# A minibinder on the glucose-specific IIA component of a mycobacterial PTS

The binder covers a stretch of the target's β-strands that presents leucine, isoleucine and methionine side chains, along with lysine and histidine. Short helices and loops form a rim, hydrophobic in places and acidic in others. The target is the glucose-specific IIA component of the phosphotransferase system (PTS) from Mycobacteriaceae, possibly a single domain of the full protein.

Target sequence: MTTEVLAPVPGRAVALSEVPDPVFAQGMVGHGAAIDPPHAVVEALAPVSGTLLKLMPHAYIVLTPAKVGVLVHLGLDTVALNGEGFTTHATQGQQVAAGQLIITYDVPAVVAKGLNPVVPVVIMDEREPGRITQRADGEIASGAELFVATE

Starting binder, 70 residues: RTAKEQIELPIRRLAPIVEVSRDESIVELAIAYIRQFAENVTDDEEIIADAKRQADEERERFRAKMRALQ

Here is the predicted structure of the unmutated complex.
Amino acid sequence: MTTEVLAPVPGRAVALSEVPDPVFAQGMVGHGAAIDPPHAVVEALAPVSGTLLKLMPHAYIVLTPAKVGVLVHLGLDTVALNGEGFTTHATQGQQVAAGQLIITYDVPAVVAKGLNPVVPVVIMDEREPGRITQRADGEIASGAELFVATE
Amino acid sequence: RTAKEQIELPIRRLAPIVEVSRDESIVELAIAYIRQFAENVTDDEEIIADAKRQADEERERFRAKMRALQ
Repeated sequence: MTTEVLAPVPGRAVALSEVPDPVFAQGMVGHGAAIDPPHAVVEALAPVSGTLLKLMPHAYIVLTPAKVGVLVHLGLDTVALNGEGFTTHATQGQQVAAGQLIITYDVPAVVAKGLNPVVPVVIMDEREPGRITQRADGEIASGAELFVATE
Repeated sequence: RTAKEQIELPIRRLAPIVEVSRDESIVELAIAYIRQFAENVTDDEEIIADAKRQADEERERFRAKMRALQ
């Protein structure tokens, strides 16, 4: 089984290990990649099709029909903003298609608060780091393939 | 792997997240995943209930840690 994970935001794709938060960088949540977005308002998309298992103003999990959980986390420590800088466009429990708009992410607002706007994108199951392949590096558009996960 | 073995790993991964993170949303996201994952890998209600109980215990440990840091 393979899961193609699309870039939920545009920007510069980087290794997850480069994220300056050990919870993400050390794969404690899961493995995947990250995107350093442009400092402009961006539309954060569903990275896979499935059920919107969890929706917070700054983060969401989509659960695929194969029961693979994919977390998109908009910025680091952004829970502290209590939703400021984020507008949701979907409902928890909703079926979503890959590429569907989930959150409008005001990157400049996050940066103005002194927070890092980087976007970790991780598979939340027991996957080993070697099961992440075809990881993009450098310039990436929203909806382009960010990485592939295999079981 | 048995269902119990499949569920045990994400539960074990939750404890170090609770120790390291100050971000309640990351903890809640991990817990939401564990609860859904358990229901999807087995119909054994005792295994599901135990997974949810362990996740809830870690949530309370995180909240106690955060209260102590205030």

All structures here are computed, so every effect on binding is a prediction rather than a measurement.

The binder's helix 2 lies across the strands, while helix 1 and the loop between them meet the rim. Each trial alters the incumbent, the best design so far, and is compared with it. Swaps are always in the binder, and the residues they touch are the target's.

## Helix 1, the connecting loop and the Met56 patch

Trial 1 combines Ile17→Lys and Asp23→Arg. Ile17, in helix 1, rests against the target's Met28 and Val29. Asp23, in the connecting loop, touches Val79 and sits near the like-charged Asp77. The predicted result for the pair is a large setback. The variant cannot be placed on the target with confidence, so there are no new contacts to read. A charge on the hydrophobic Met28 patch is a plausible cause, but this trial cannot separate the swaps.

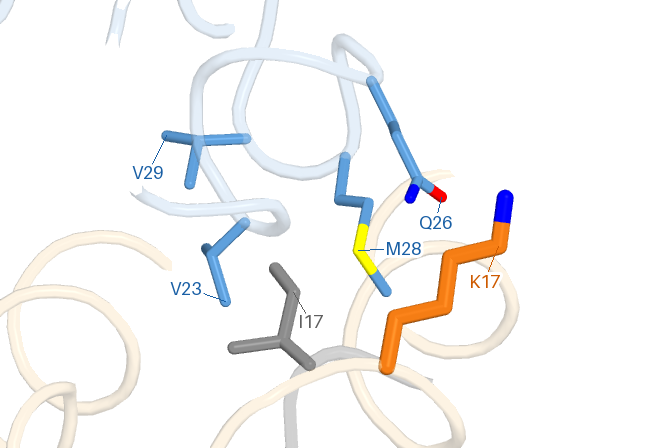
Ile17→Lys, laid onto the earlier design's pose near the target's Val23, Met28 and Val29, with the old side chain gray, the new one orange and target residues blue. Only one of the repeated predictions is pictured each time, with dashes for its possible hydrogen bonds; the text follows the consensus of the predictions, so the two can differ.

Trial 2 makes Glu28→Pro in helix 2, where the glutamate lies against the target's Met56. The swap probably leaves the binder holding far less tightly, according to the model. Proline keeps no stable contact, although the binder's Ile26 now reaches His73. Proline lacks a backbone NH, so it may distort the main binding helix as well as giving up Met56.

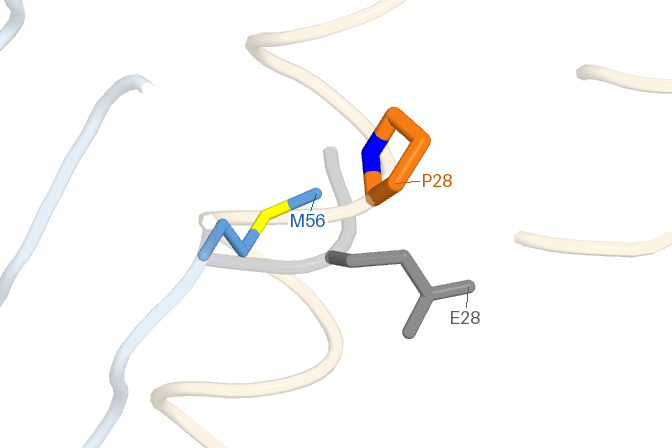
Glu28→Pro beside the target's Met56.

Trial 3 makes Leu29→Val. This helix 2 leucine sits among the target's Lys54, Met56, Ile61 and Leu71. The prediction is that valine may render the binder less potent than the incumbent. It reaches only Ile61 and Leu71, and the binder's Ser25 leaves Met56 while gaining a hydrogen bond to His73. The shorter side chain likely underfills this hydrophobic site.

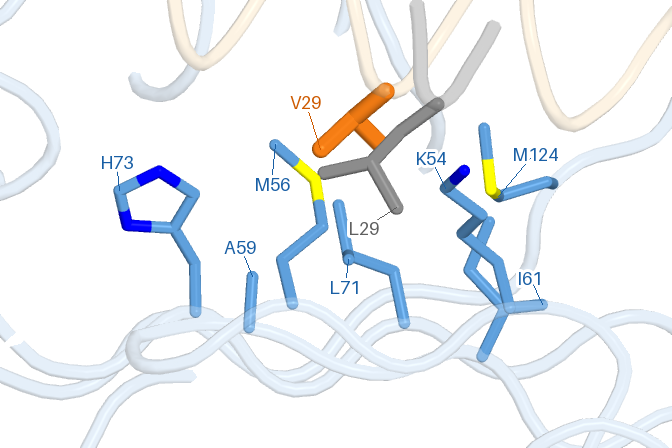
Leu29→Val among the target's Lys54, Met56, Ile61 and Leu71.

Trial 4 makes Ile17→Glu, replacing only the isoleucine that covers the target's Met28 and Val29. As a result, predicted affinity falls sharply. Again no reliable bound arrangement emerges. With both lysine and glutamate appearing in such variants, the patch seems to need a nonpolar partner, since a charge buried there would shed water and get little in return.

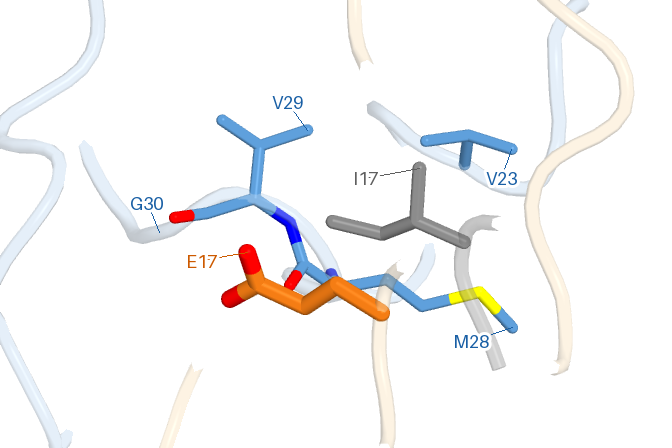
Glu in place of Ile17, near the target's Val23, Met28 and Val29.

Trial 5 makes Glu28→Ser, at the position that leans on the target's Met56. The computed verdict is a setback, though a smaller one than with proline. Serine makes no lasting contact, and the binder's Ser25 also slips off Met56. Its Tyr33 picks up Leu53, and its Asp23 approaches the like-charged Asp21. Glutamate's longer side chain and greater helix preference probably both help here, as serine and proline offer neither.

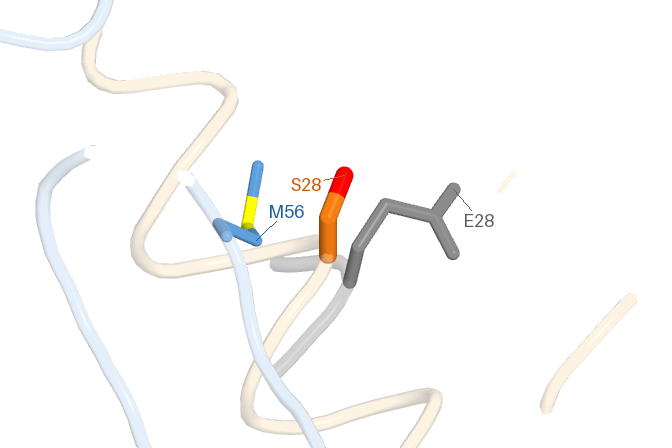
Glu28→Ser beside the target's Met56.

Trial 6 makes Asp23→Glu in the loop, where the aspartate touches the target's Val79 and lies near Asp77. Modelled binding is probably weaker. Glutamate keeps Val79 and hydrogen-bonds to the Asp77 backbone, but its charge is now close to both Asp21 and Asp77. The binder's Arg13 also loses its bond to the Asp125 backbone. The extra length may fit poorly on this acidic part of the rim.

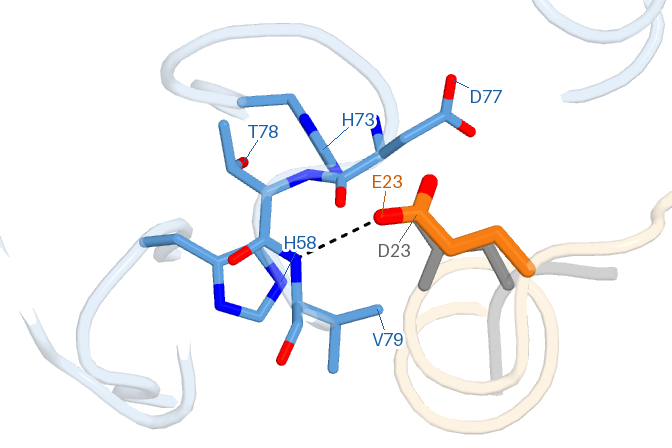
Asp23→Glu near the target's His73, Asp77 and Val79.

## The Lys67 edge and the rim contacts

Trial 7 makes Asn40→Trp at the far end of helix 2, where asparagine touches the target's Lys67. The swap may make the binder more potent, as predicted against the incumbent, and it is carried forward. Tryptophan lies against Lys67 and Arg127. The binder's Tyr33 gains Leu63 and a hydrogen bond to the Lys67 backbone, while its Arg13 loses the bond to the Asp125 backbone. A broad aromatic ring suits the long side chains of lysine and arginine, which likely explains the gain.

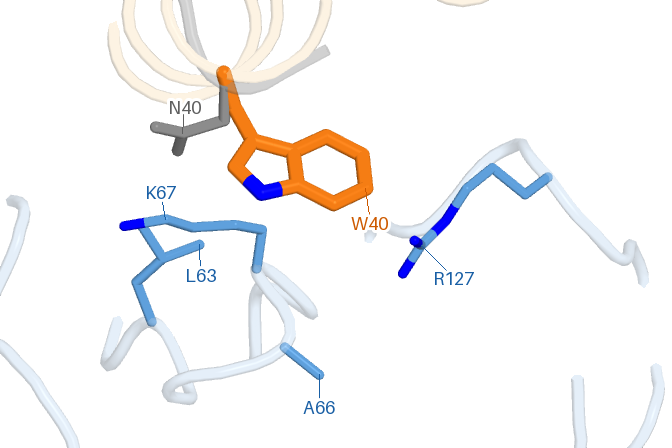
Asn40→Trp near the target's Leu63, Lys67 and Arg127.

Trial 8 makes Val20→Pro at the end of helix 1, where valine contacts the target's Pro22, Val23 and Met28. Computed affinity decreases greatly. Proline keeps Val23 and Met28 but loses Pro22, and the binder's Tyr33 loses its bond to Lys67. The binder's Pro10 and Arg13 both gain contact with Asp125, and Arg13 also meets Arg127. These scattered changes suggest that proline disturbs the helix and shifts how the binder sits.

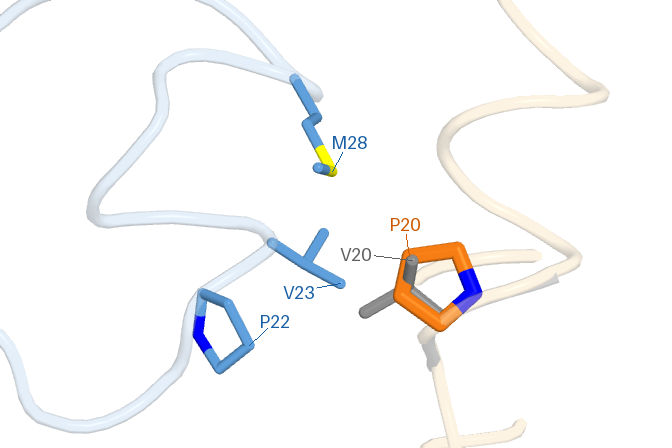
Val20→Pro against the target's Pro22, Val23 and Met28.

Trial 9 makes Ile17→Trp, again at the residue covering the target's Met28 and Val29. In prediction, this is a large setback. Tryptophan touches Val23 and Val29 but leaves Met28, and the binder's Tyr33 loses both Gly69 and its bond to Lys67. Being nonpolar is apparently not enough at this position, where the bulky ring seems to fit much less well than isoleucine.

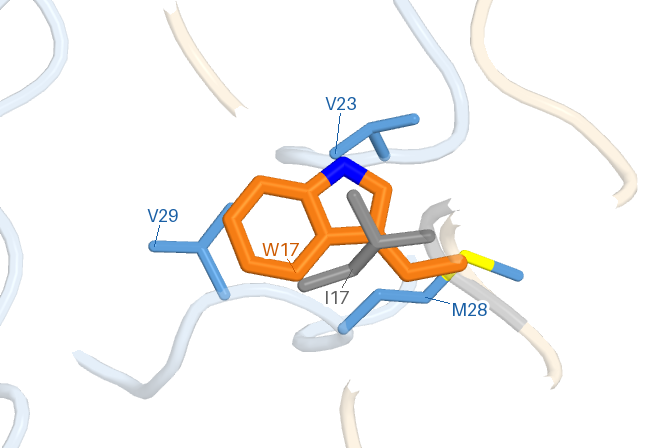
Ile17→Trp near the target's Val23, Met28 and Val29.

Trial 10 makes Leu9→Phe in helix 1, where leucine only grazes the target's Glu126. The binder probably holds about as tightly as before in the model, and the incumbent stays. Phenylalanine rests more fully on Glu126, and the binder's Arg13 gains a hydrogen bond to the backbone of the target's Val29. Extra nonpolar contact with an acidic loop residue seems to be worth little.

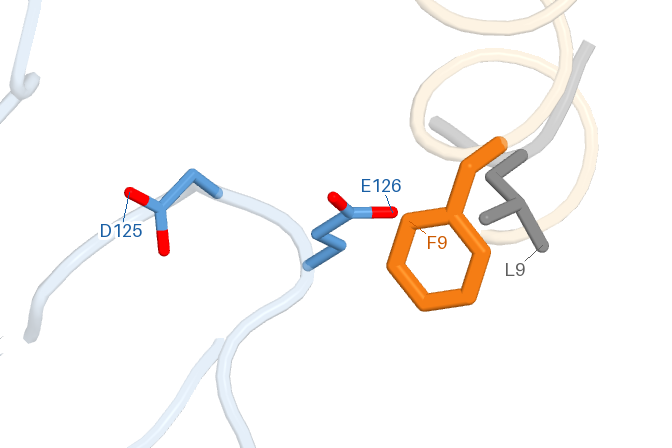
Leu9→Phe beside the target's Asp125 and Glu126.

Trial 11 repeats Asp23→Glu, now with Trp40 present. The aspartate still touches the target's Val79 and neighbours Asp77. The swap may again leave the binder less potent, by the prediction. Glutamate keeps Val79, presses on Asp77 and bonds to its backbone. The binder's Arg13 regains the Asp125 backbone and its Trp40 gains Leu63, but its Tyr33 loses the Lys67 bond. No approach to Asp21 appears this time, so crowding a negative charge against Asp77 is the likelier shared cause.

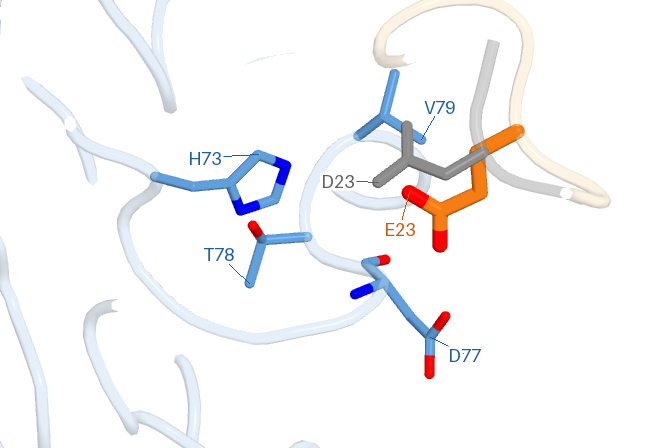
Asp23→Glu near the target's His73, Asp77 and Val79.

## Helix 3 and the Asp125 loop

Trial 12 makes Lys52→Phe in helix 3, where the lysine has no regular contact with the target. Predicted affinity increases, and Phe52 joins the incumbent. Phenylalanine makes no regular contact either. Elsewhere, the binder's Arg13 gains a salt bridge to Asp125 and contact with Arg127, and its Leu29 adds Ala59. Its Tyr33 loses Leu63, Gly69 and the Lys67 bond. The effect is presumably indirect, perhaps through the packing of the binder's own helices, and the contacts do not settle it.

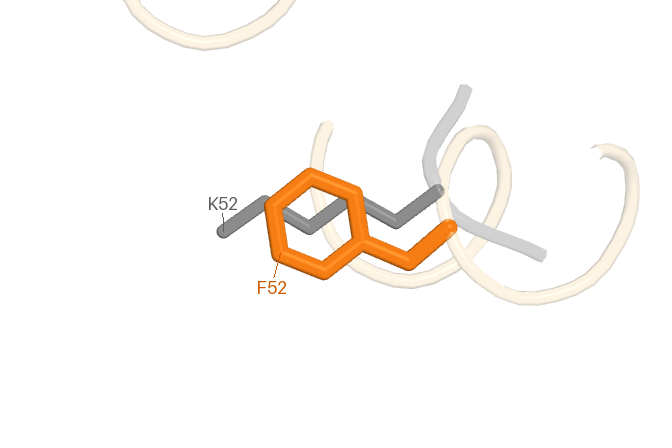
Lys52→Phe, with no target residue close enough to draw.

Trial 13 combines Arg13→Ile and Ala30→Pro. Arg13, in helix 1, forms a salt bridge with the target's Asp125 and lies against the like-charged Arg127. Ala30, in helix 2, just brushes Met124. Together they amount to a large predicted setback. Isoleucine only skims Met28, Val29 and Met124, while proline settles against Met124. The binder's Val20 leaves Pro22 and Val23, and its Ser25 and Ile26 reach His73. The lost salt bridge and a proline within the helix could each be responsible.

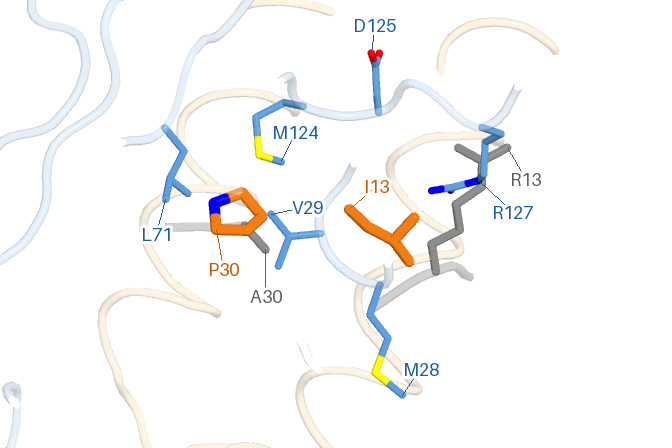
Arg13→Ile and Ala30→Pro near the target's Met28, Met124, Asp125 and Arg127.

Trial 14 makes Arg13→Val alone, replacing the residue that pairs with the target's Asp125 and touches Arg127. The binder is expected to hold far less tightly. Valine retains only the contact with Arg127. Neither valine nor isoleucine can pair with Asp125, so arginine's reach and charge probably outweigh any repulsion from Arg127.

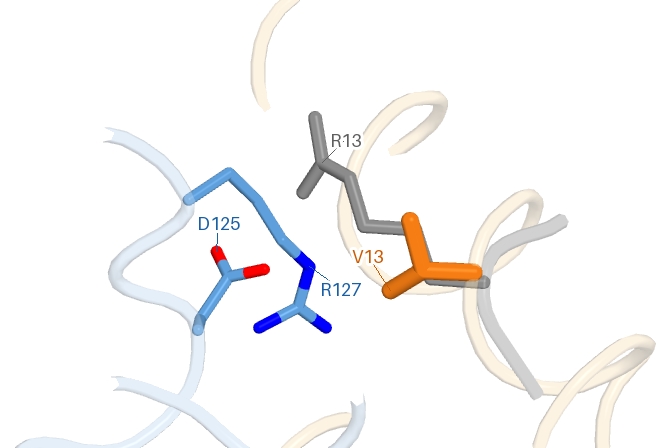
Arg13→Val beside the target's Asp125 and Arg127.

Trial 15 combines Val41→Gln in helix 2 with Ala55→Leu in helix 3. Neither original residue keeps in contact with the target. The pair may render the binder more potent than the incumbent, the model indicates, and both are carried forward. The new side chains also stay off the target, and the visible change is that the binder's Tyr33 regains Leu63. Better helix formation or internal packing could contribute, but neither swap can be credited alone.

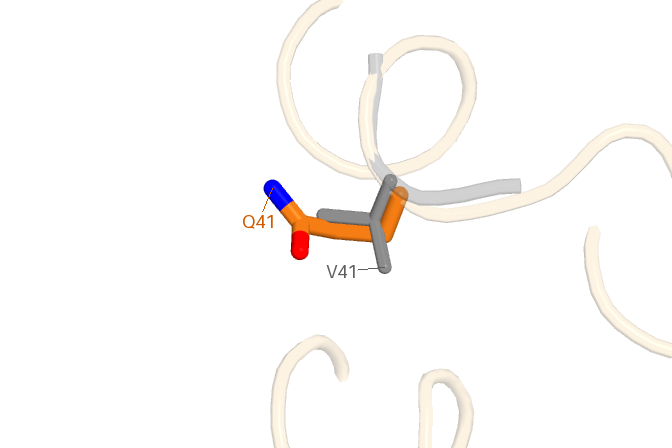
Val41→Gln, with no target residue close enough to draw.

## The strand face and its histidines

Trial 16 combines Ile26→Leu and Leu29→Ser in helix 2. Ile26 touches the target's Val23 and Phe24, while Leu29 contacts Lys54, Met56, Ala59, Ile61 and Leu71. With these swaps, computed affinity drops steeply. Leu26 keeps Phe24 and trades Val23 for His73, and Ser29 retains only Ile61. The binder's Glu28 gains a salt bridge to Lys54, but its Val20 leaves Pro22 and Val23. Given the valine result in trial 3, emptying the Leu29 site is a likely cause, though Leu26 may contribute.

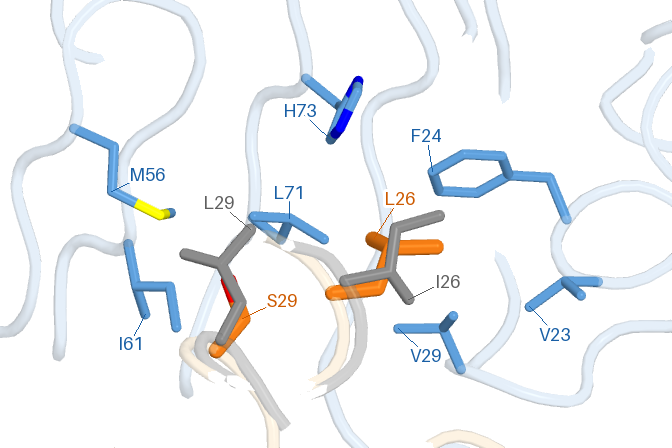
Leu29→Ser and Ile26→Leu near the target's Val23, Phe24, Ile61, Leu71 and His73.

Trial 17 makes Asp23→Val. In this incumbent the aspartate hydrogen-bonds to the target's His73, besides touching Val79 and neighbouring Asp77. The modelled outcome is a large setback. Valine keeps only Val79, so the His73 bond disappears along with the like-charge pairing. Since glutamate also fares worse, the position seems to favor aspartate's particular length and polarity, which may also help start helix 2.

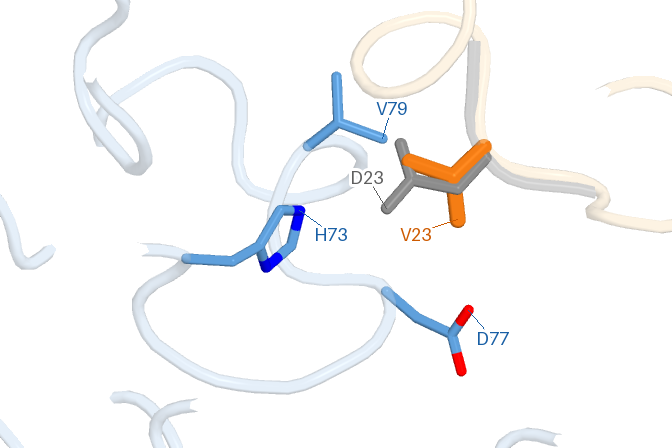
Asp23→Val near the target's His73, Asp77 and Val79.

Trial 18 makes Ser25→Ala near the start of helix 2. The serine lies against the target's Met56 and Val79 and hydrogen-bonds to His58. Predicted binding is probably looser. Alanine keeps both nonpolar contacts but has no hydroxyl for His58. With nothing else visibly changed, that hydrogen bond is the likely source of serine's advantage.

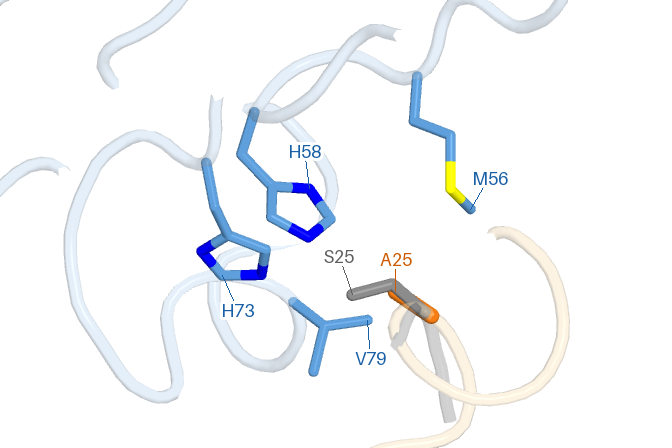
Ser25→Ala among the target's Met56, His58 and Val79.

Trial 19 combines Ser21→Ala and Ser25→Arg. Ser21, in the loop, lightly touches the target's Val23, while Ser25 contacts Met56 and Val79 and bonds to His58. The pair may make the binder far less potent, as modelled. Ala21 still only grazes Val23. Arg25 lies against Met56, His58 and Val79 without the hydrogen bond, and the binder's Ile26 moves from the target's Val23 to its Val29. The missing bond and arginine's bulk probably both hurt, though Ala21 is not tested separately.

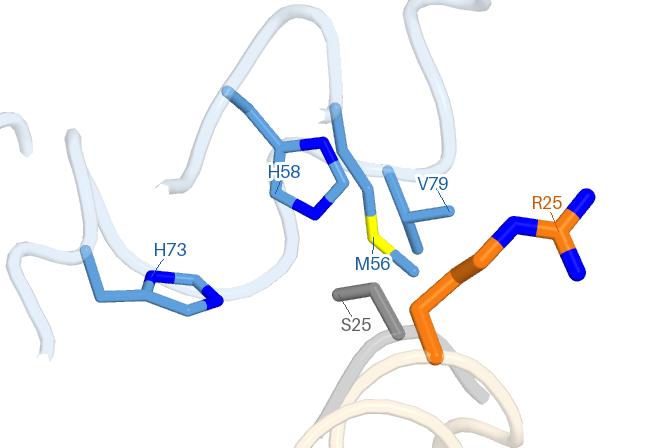
Ser25→Arg near the target's Met56, His58, His73 and Val79.

## The resulting design

The best design overall comes from trial 15 and carries Asn40→Trp, Val41→Gln, Lys52→Phe and Ala55→Leu. It is predicted to bind far better than the starting design, with a confidently modelled interface. Of the changed residues, only Trp40 touches the target, lying against Leu63 and Lys67.

Final binder: RTAKEQIELPIRRLAPIVEVSRDESIVELAIAYIRQFAEWQTDDEEIIADAFRQLDEERERFRAKMRALQ

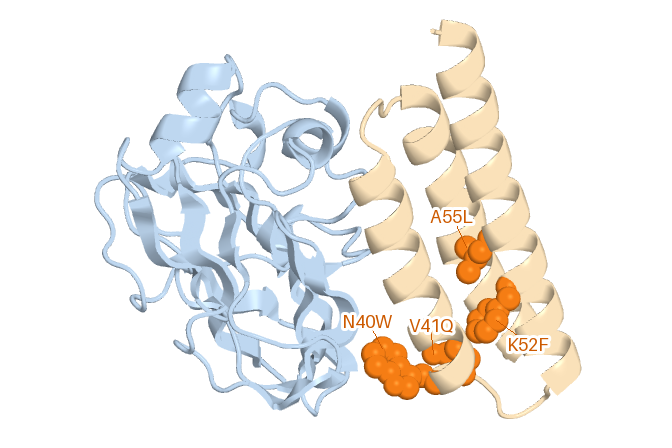
The final complex, with the target pale blue, the binder pale orange and side chains that differ from the start as orange spheres.

## What this target wants

The predictions favor a hydrophobic centre with closely fitted side chains. Binder position 29 does best with leucine, which fills the site around the target's Met56, Ile61 and Leu71. Position 17 favors isoleucine against the target's Met28 and Val29, and position 40 favors a broad aromatic at the Lys67 edge. The binder's Val20 and Ile26 cover the short target helix around Val23. Its Ala32, Tyr33 and Gln36 extend across the strands, but no trial tests them.

Around that centre, the predictions favor specific polar partners in the binder: Arg13 for the target's Asp125, Ser25 for His58, and Asp23 for His73, despite the nearby Asp77. Glu28 is also worth keeping, although it is not a steady contact in the final model. Positions off the interface deserve attention too, since Phe52 and the Gln41 and Leu55 pair improve predicted binding without touching the target.

The predictions argue against proline in the binding helices, charge or great bulk at position 17, smaller residues at 29, short hydrophobic residues at 13, and replacing Asp23 or Ser25, even with close relatives.